A binder at this site on a SnoaL-like domain protein from Actinomycetes faced a mixed chemical problem. The largely helical surface combined nonpolar side chains, which favor burial, with acidic and polar groups, which need new partners when they lose their water. The binder was a nanobody, and both chains are numbered sequentially here, without an antibody numbering scheme. All structures and binding effects came from calculation, not experiment.

Target sequence: MDLVERIAKHRRMAESYRDKYVLQKVQEGESYDEWEFADDAVYTSPYFVADQELVLKDVATHWDTAATIEAKAYGVVFPDWKPVDFKVWPAENGFVQRYRWEGTNVNTGKTMGFYSISFVDTDDDCRIVHWSTYVNDDEYGPFLEAAIGARGPFHGDEYMQALARHFEKHGITL

Starting nanobody: DVQLVESGGGLVQPGGSLRLSCAASESSPLPSSMAWYRQGPGEQRELVAVIFIGGAAIYADSVKGRFTISRDNAKNMVYLLMSNLRPEDTAVYYCNRFRGRPWGQGTQVTVSS

Here is the predicted structure of the unmutated complex.
Amino acid sequence: MDLVERIAKHRRMAESYRDKYVLQKVQEGESYDEWEFADDAVYTSPYFVADQELVLKDVATHWDTAATIEAKAYGVVFPDWKPVDFKVWPAENGFVQRYRWEGTNVNTGKTMGFYSISFVDTDDDCRIVHWSTYVNDDEYGPFLEAAIGARGPFHGDEYMQALARHFEKHGITL
Amino acid sequence: DVQLVESGGGLVQPGGSLRLSCAASESSPLPSSMAWYRQGPGEQRELVAVIFIGGAAIYADSVKGRFTISRDNAKNMVYLLMSNLRPEDTAVYYCNRFRGRPWGQGTQVTVSS
Repeated sequence: MDLVERIAKHRRMAESYRDKYVLQKVQEGESYDEWEFADDAVYTSPYFVADQELVLKDVATHWDTAATIEAKAYGVVFPDWKPVDFKVWPAENGFVQRYRWEGTNVNTGKTMGFYSISFVDTDDDCRIVHWSTYVNDDEYGPFLEAAIGARGPFHGDEYMQALARHFEKHGITL
Repeated sequence: DVQLVESGGGLVQPGGSLRLSCAASESSPLPSSMAWYRQGPGEQRELVAVIFIGGAAIYADSVKGRFTISRDNAKNMVYLLMSNLRPEDTAVYYCNRFRGRPWGQGTQVTVSS
């Protein structure tokens, strides 16, 4: 695959993620149709799974979890929570993507927002080898405290435990 | 990919109980997130419950309070304890990583008098 084709493919991969997961256009069970993961692909995030590398195939279900579970969890305090900006920088070896997220706290009336940034590395066949996600705690921490009563960085499955506790507290189900 | 095999299905009367099991291969630990799904006759497959590696669990509204998902990481097992079963719980039940593919053969649960 030549350089022009690689960059175009990386852009399509990022836009597919935006359209299918970020904008919540993917139906249950339809994820991963446009992507291939390398066998040893990993996910990292200093904020959500501090000090860990996860198997990316396992984490790819986490994106679907985020779209389904987070929307319901955050929606108690931030019912209008949504992406408001998207940028992608495709490159030879992968892509970088950035989302601005915003919501209005129904208890205070204040709009809160944060950026999330993902770095995605690919191999010669455009298979994903490493996905890393970054957020700024100064923005995201206060949002999370208001939304679910917990703030990162999270270790192990602490983030998913916080979401599950929030579901139980508010009677939310899948 | 981890190989997963469902078992424990059967015929049970309304109000009864059943425990489903999901075994992973001995050489592979369970994925960090595991789920039970079900597919009733003529229906789309639906998520029933999710369990995370530390034991936190989330349930579909139709089963909350009646079903309990659990995992034993040392034995590479996931379980679904189903109580107070109803005819609408009749389905093929599938175990997988949350939103994972491909699907196994599943295990049939039939709730009928």

Initially, the binder's CDR2 loop placed Phe52 and Ile58 around target Ile69, while CDR3 lay along target Thr61, Asp64 and Thr65. Framework residues met the target's tail, Thr173 and Leu174. Each round began from the best design so far, the current lead.

In round 1, p.Ala57Phe underperformed in silico. This CDR2 alanine had only grazed target Ala164. The variant could not be placed reliably, so contacts did not explain the loss.

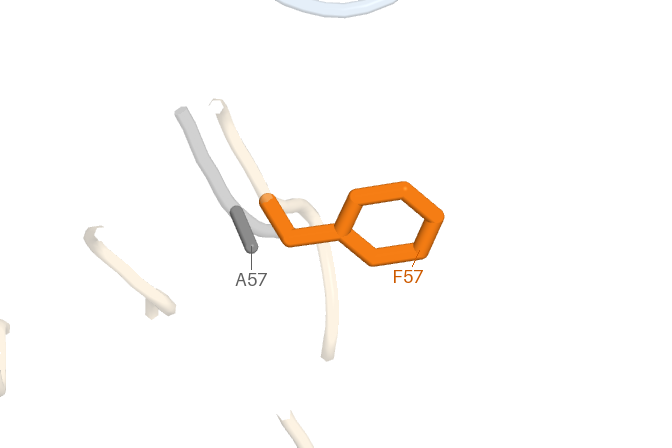
Replacement p.Ala57Phe, old side chain gray and new orange, with no target residue (blue in other close-ups) near enough to draw. Dashes in these pictures mark polar contacts in a single prediction; the discussion ignores those that don't recur across predictions.

Round 2, p.Val50Tyr/p.Phe52Met, came out behind in the prediction. In CDR2, Val50 had brushed target Leu174, and Phe52 had rested against target Thr65, Ile69 and Met160. No dependable pose emerged; crowding by tyrosine or a poor fit of methionine could have been responsible.

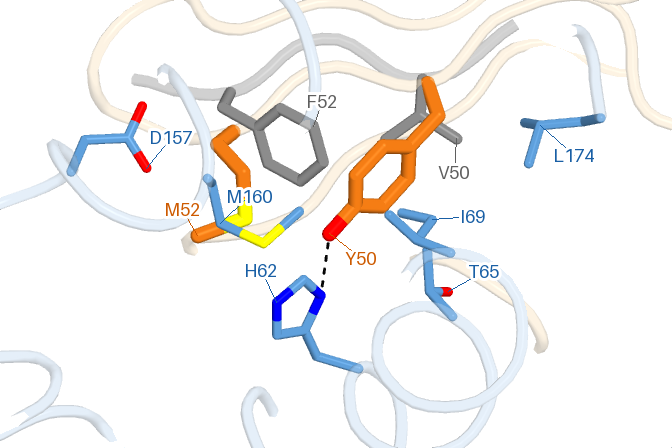
Replacements p.Val50Tyr/p.Phe52Met with target Thr65, Ile69, Met160 and Leu174.

In round 3, p.Ser33Val/p.Ala57Ser had a positive predicted effect and became the current lead. Ser33 in CDR1 had scarcely reached target Thr61, whereas valine packed against target His62. Binder position 57 still only grazed target Ala164. Valine's added nonpolar surface was the more visible explanation, though neither replacement was tested alone.

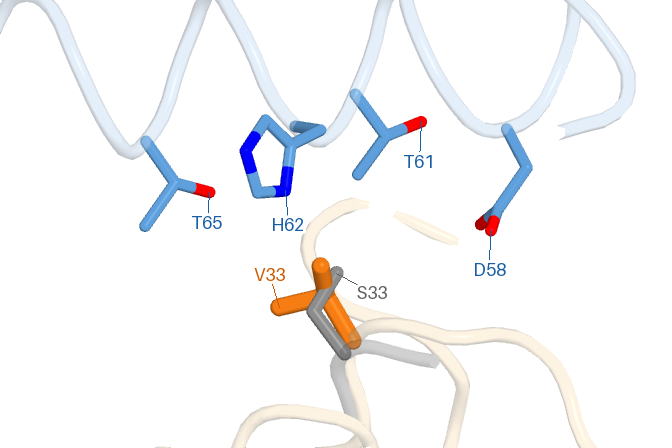
Replacement p.Ser33Val with target Asp58, Thr61, His62 and Thr65.

Round 4, p.Ala56Pro/p.Ser57Asp/p.Arg97Leu/p.Arg99Glu, was far less likely to bind, by the model. Ala56 in CDR2 had leaned on target Gln161, and Arg99 in CDR3 had formed a salt bridge with target Asp64; the other two residues made only glancing contact. The variant had no reliable placement. Removing two positive charges and adding two negative ones plausibly suited this acidic surface poorly.

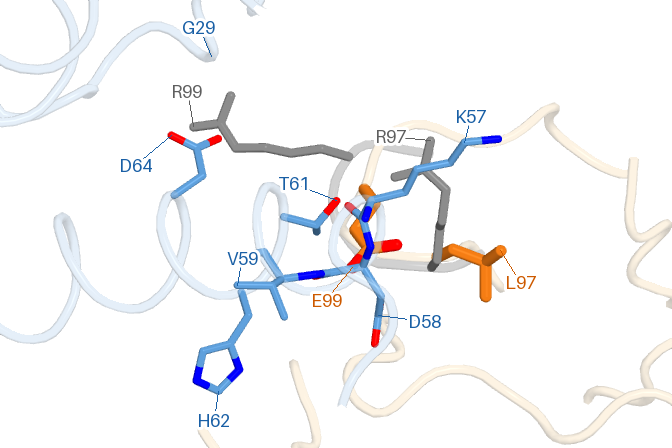
Replacements p.Arg97Leu/p.Arg99Glu, overlaid on the earlier pose, with target Asp58, Thr61 and Asp64.

In round 5, p.Phe52Gln underperformed badly in silico. The binder's ring had covered target Thr65 and Met160, and with glutamine the pose was uncertain. An amide may have been costly to bury there without hydrogen-bond partners.

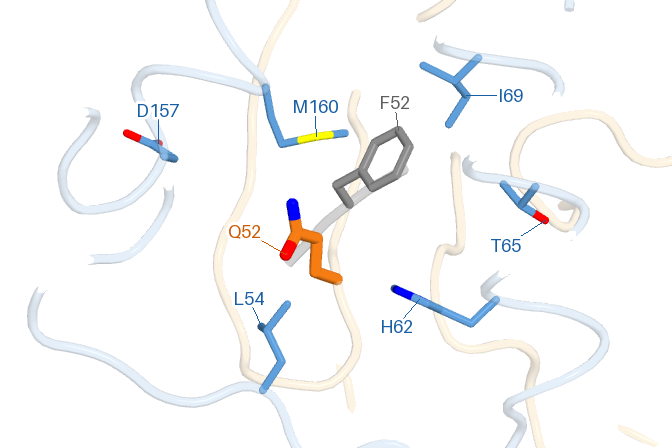
Replacement p.Phe52Gln with target His62, Thr65, Ile69 and Met160.

For p.Ile58Tyr, in round 6, the predicted effect was negative. The binder's isoleucine had occupied a hydrophobic patch of target Ile69, Ala164, Phe167 and Leu174. No trustworthy complex resulted, but tyrosine's hydroxyl may have lacked room or a partner in that patch.

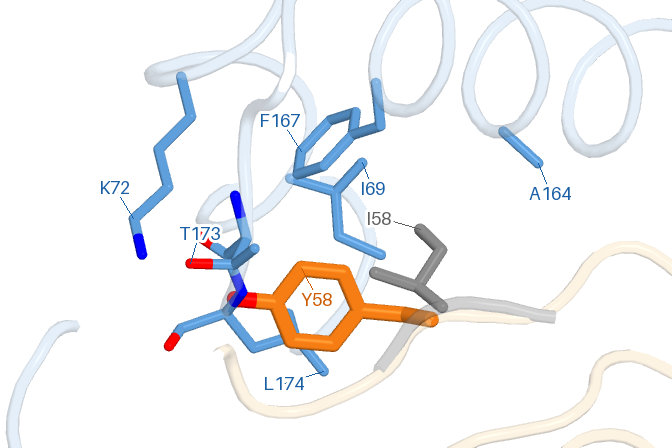
Replacement p.Ile58Tyr, overlaid on the earlier pose, with target Ile69, Ala164, Phe167 and Leu174.

Round 7, p.Arg99Thr, came out far behind in the prediction. Arginine had both packed and paired its charge with target Asp64. Short, neutral threonine cannot form that salt bridge, so although its pose was unresolved, this single replacement suggested that the ion pair mattered.

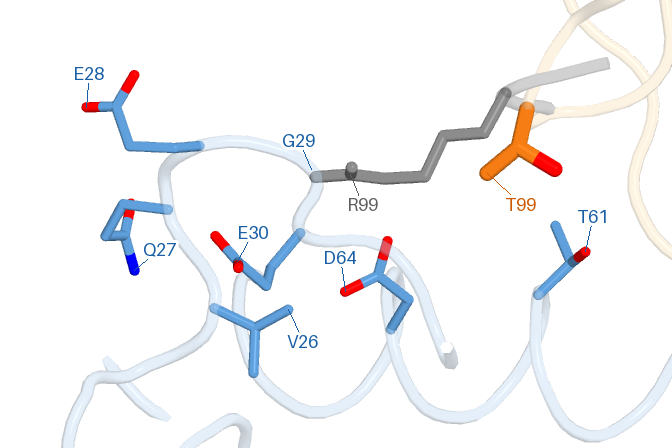
Replacement p.Arg99Thr, overlaid on the earlier pose, with target Glu30, Thr61 and Asp64.

In round 8, p.Ala56Arg had a strongly negative predicted effect. The small CDR2 side chain had fitted against target Gln161, and the variant found no convincing pose. Arginine was perhaps too bulky there, however attractive its charge near acidic residues.

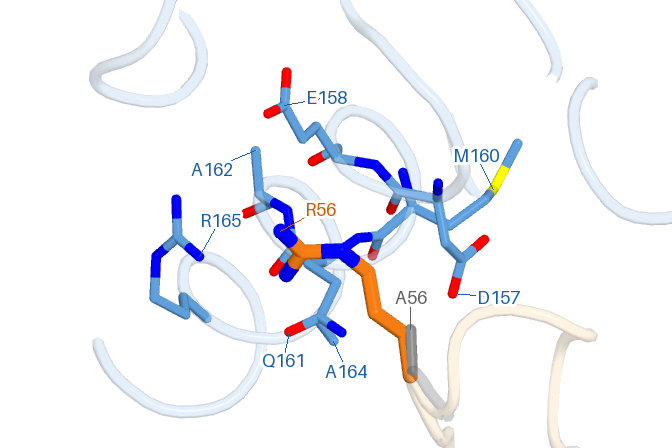
Replacement p.Ala56Arg, overlaid on the earlier pose, with target Asp157, Met160, Gln161 and Arg165.

Round 9, p.Pro31Ala/p.Gly55Pro/p.Tyr59Lys/p.Phe98Asn, was less likely to bind, by the model. Binder Pro31 and Gly55 had skimmed target Asp58 and Asp157, respectively. Binder Tyr59 had hydrogen-bonded to target Leu174, backbone to backbone, and Phe98 in CDR3 had covered target Thr61 and Thr65. With four replacements and an uncertain pose, no cause could be singled out.

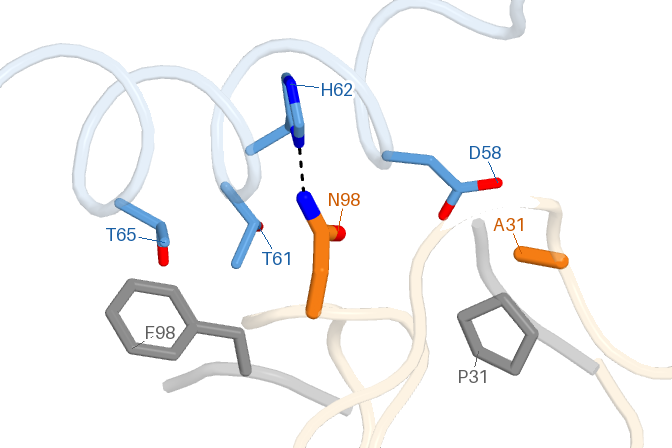
Replacements p.Pro31Ala/p.Phe98Asn with target Asp58, Thr61, His62 and Thr65.

In round 10, p.Phe98Pro outperformed the current lead in silico and was carried forward. Proline kept the contact with target Thr61 but gave up Thr65, so added packing was not the explanation. Its ring restricts the backbone and may have held CDR3 in a useful shape beside binder Arg99.

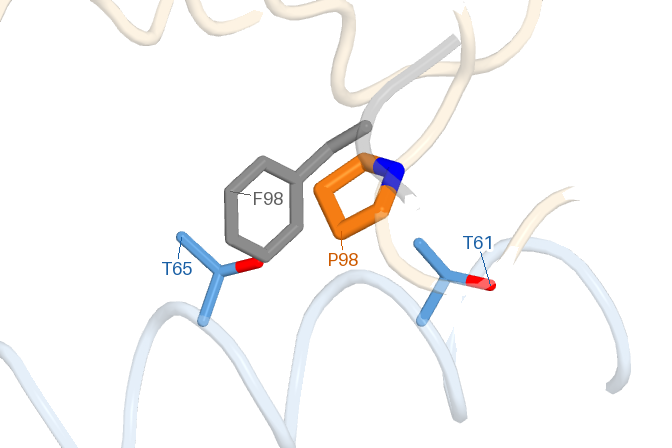
Replacement p.Phe98Pro with target Thr61 and Thr65.

Round 11, p.Ser32Asn/p.Tyr59Val, fell far behind in the prediction. Ser32 in CDR1 had lightly touched target Asp58 and His62; asparagine instead brushed target Gln52, Leu54 and Asp58. Binder Val59 retained the backbone bond to target Leu174, against which binder Val50 now also packed. These modest changes did not account for so large a loss.

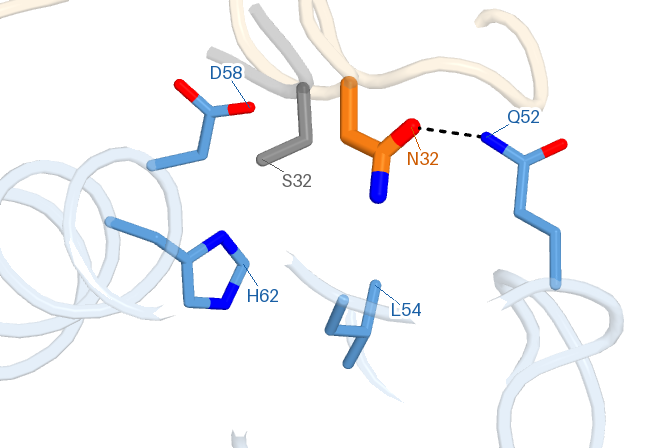
Replacement p.Ser32Asn with target Gln52, Leu54, Asp58 and His62.

In round 12, p.Phe52Gly came out about level in the prediction and was not kept. Phenylalanine had packed against target His62, Ile69 and Met160, while glycine merely grazed target Asp157 and Met160. The binder shifted, bringing its Val50, Ile53 and Ile58 onto target Ile69, Asp157 and Leu163, respectively. Its Ile58 left target Ile69, and its Arg97 and Arg99 lost their bonds to target Thr61 and Asp64. Repacking apparently offset the losses, so the ring was not indispensable.

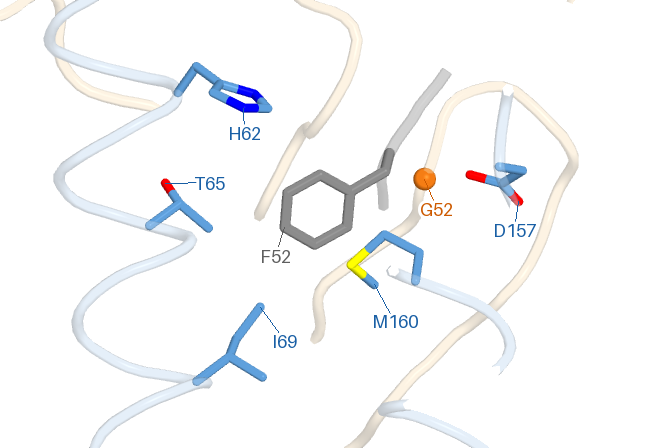
Replacement p.Phe52Gly with target His62, Ile69, Asp157 and Met160.

Round 13, p.Val33Thr/p.Ile58Trp, was much less likely to bind, by the model. Binder Val33 had contacted target His62 and Thr65, and Ile58 had sat in the hydrophobic patch. The variant's placement was unreliable. Tryptophan may have overfilled the patch, though threonine's added polarity could also have contributed.

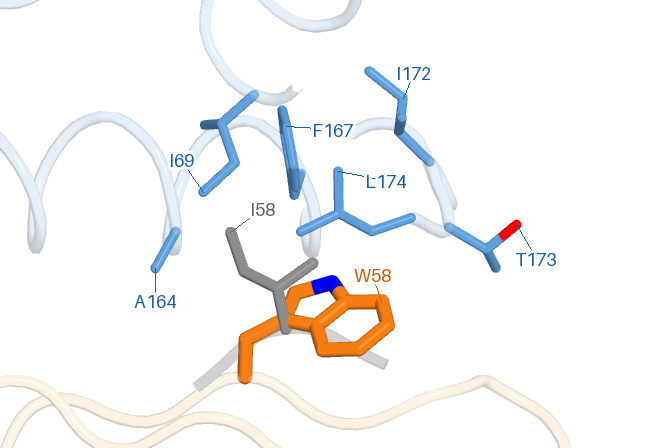
Replacement p.Ile58Trp with target Ile69, Ala164, Phe167 and Leu174.

The predicted effect of p.Gly55Arg, in round 14, was negative. Glycine had just reached target Asp157 and Gln161; arginine made no consistent contact, and the pose moved. CDR2 may have depended on backbone angles that glycine adopts most easily.

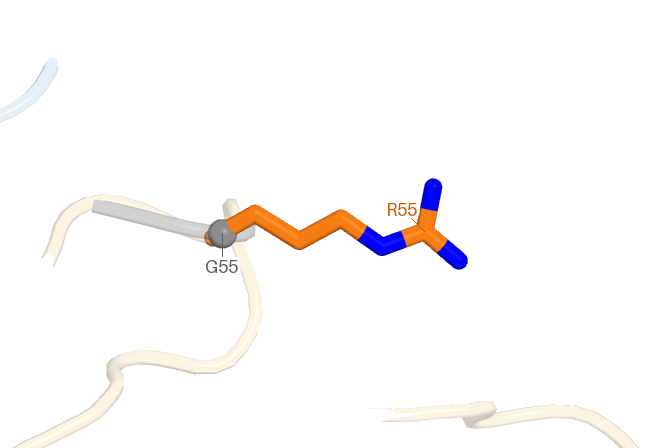
Replacement p.Gly55Arg, with the old binder overlaid on the new pose and no target residue near enough to draw.

In round 15, p.Ile58Phe came out far ahead in the prediction and became the current lead. Phenylalanine kept isoleucine's contacts with target Ile69, Ala164, Phe167 and Leu174 and also reached Met160 and Leu163. Binder Val50 gained packing against target Leu174, and binder Phe52 against target Thr65 and Ala66. A plain aromatic ring seemed to fill the patch, without tyrosine's hydroxyl or tryptophan's bulk.

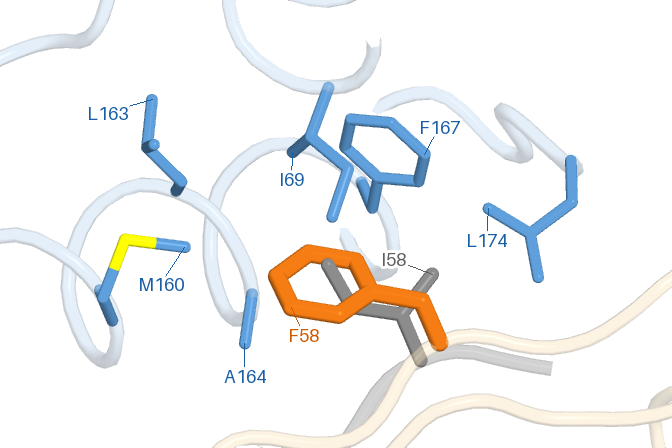
Replacement p.Ile58Phe with target Ile69, Met160, Leu163, Ala164, Phe167 and Leu174.

Round 16, p.Pro98Phe, underperformed in silico. The restored phenylalanine lay against target Asp64 and Thr65 instead of Thr61. Binder Gly54 gained a backbone hydrogen bond to target Asp157, but binder Ser32 lost hydrogen bonds to target Asp58 and His62, and binder Phe52 left target Ala66. Proline, which stayed, may therefore have helped to seat the other loops.

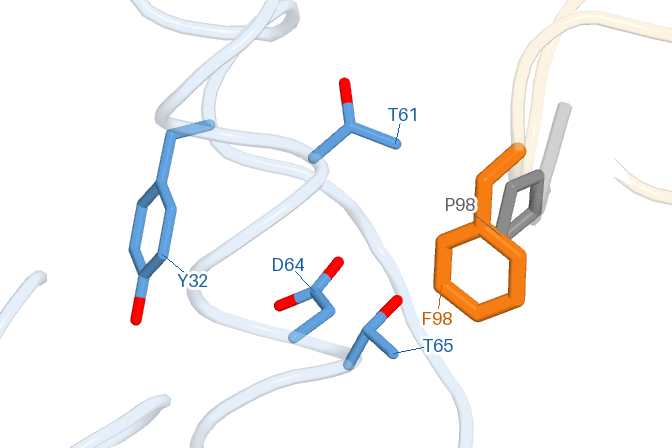
Replacement p.Pro98Phe with target Tyr32, Thr61, Asp64 and Thr65.

Round 17, p.Ser28Gln/p.Val33Ala/p.Phe52Trp/p.Ile53Asn, was more likely to bind, by the model, and was kept. Binder Trp52 retained packing against target His62, Ala66, Ile69 and Met160, and binder Ala33 against His62, although both lost target Thr65. Binder position 28 still made no lasting contact, and Asn53 only brushed target Asp157. Elsewhere in the binder, Gly54 gained a backbone hydrogen bond to target Asp157, Arg97 settled against target Thr61, and Pro98 moved from that threonine to target His62. The smaller alanine may have made room for tryptophan, but the contributions could not be separated.

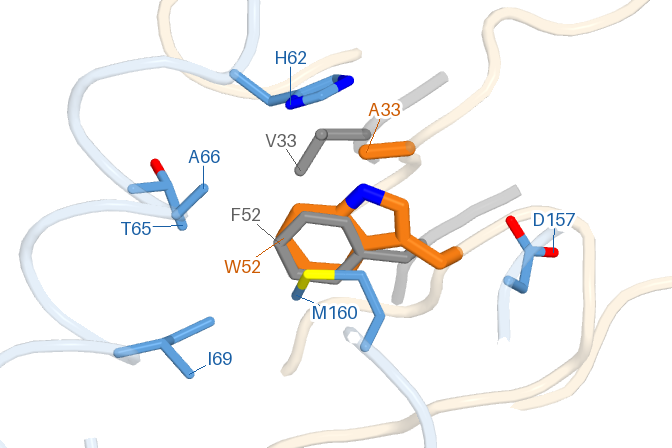
Replacements p.Val33Ala/p.Phe52Trp with target His62, Ala66, Ile69 and Met160.

This design was the best overall, far ahead of the start in the prediction, with a confidently modelled interface. It carried p.Ser28Gln/p.Ser33Ala/p.Phe52Trp/p.Ile53Asn/p.Ala57Ser/p.Ile58Phe/p.Phe98Pro.

Final nanobody: DVQLVESGGGLVQPGGSLRLSCAASESQPLPSAMAWYRQGPGEQRELVAVIWNGGASFYADSVKGRFTISRDNAKNMVYLLMSNLRPEDTAVYYCNRPRGRPWGQGTQVTVSS

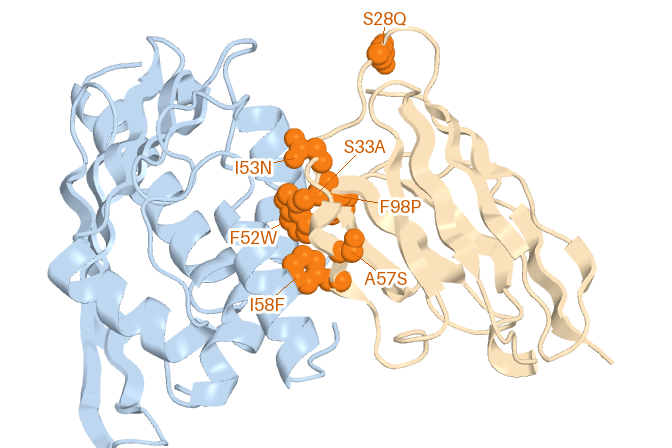
The final complex, target pale blue and binder pale orange, with side chains that differ from the start as orange spheres.

The predictions favored a hydrophobic center supplied by CDR2, above all Phe58 in the patch around target Ile69, Met160 and Phe167. Binder position 52 accommodated phenylalanine or tryptophan, with a small nonpolar residue at 33 against target His62. In CDR3, they favored proline at 98 and arginine at 99, paired with target Asp64. Polar contacts surrounded this center in the final model: binder Ser32 with target Asp58 and His62, the binder's Gly54 backbone with target Asp157 and Gln161, its Tyr59 backbone with target Leu174, and framework Lys64 with target Glu168.

In the binder, the predictions disfavored glutamine at 52, phenylalanine at 57, tyrosine at 58 and loss of Arg99; tryptophan at 58 was suspect but never tested alone. Arginine at 55 or 56 also underperformed, so the model favored positive charge placed against a specific acidic partner over charge simply added near this surface.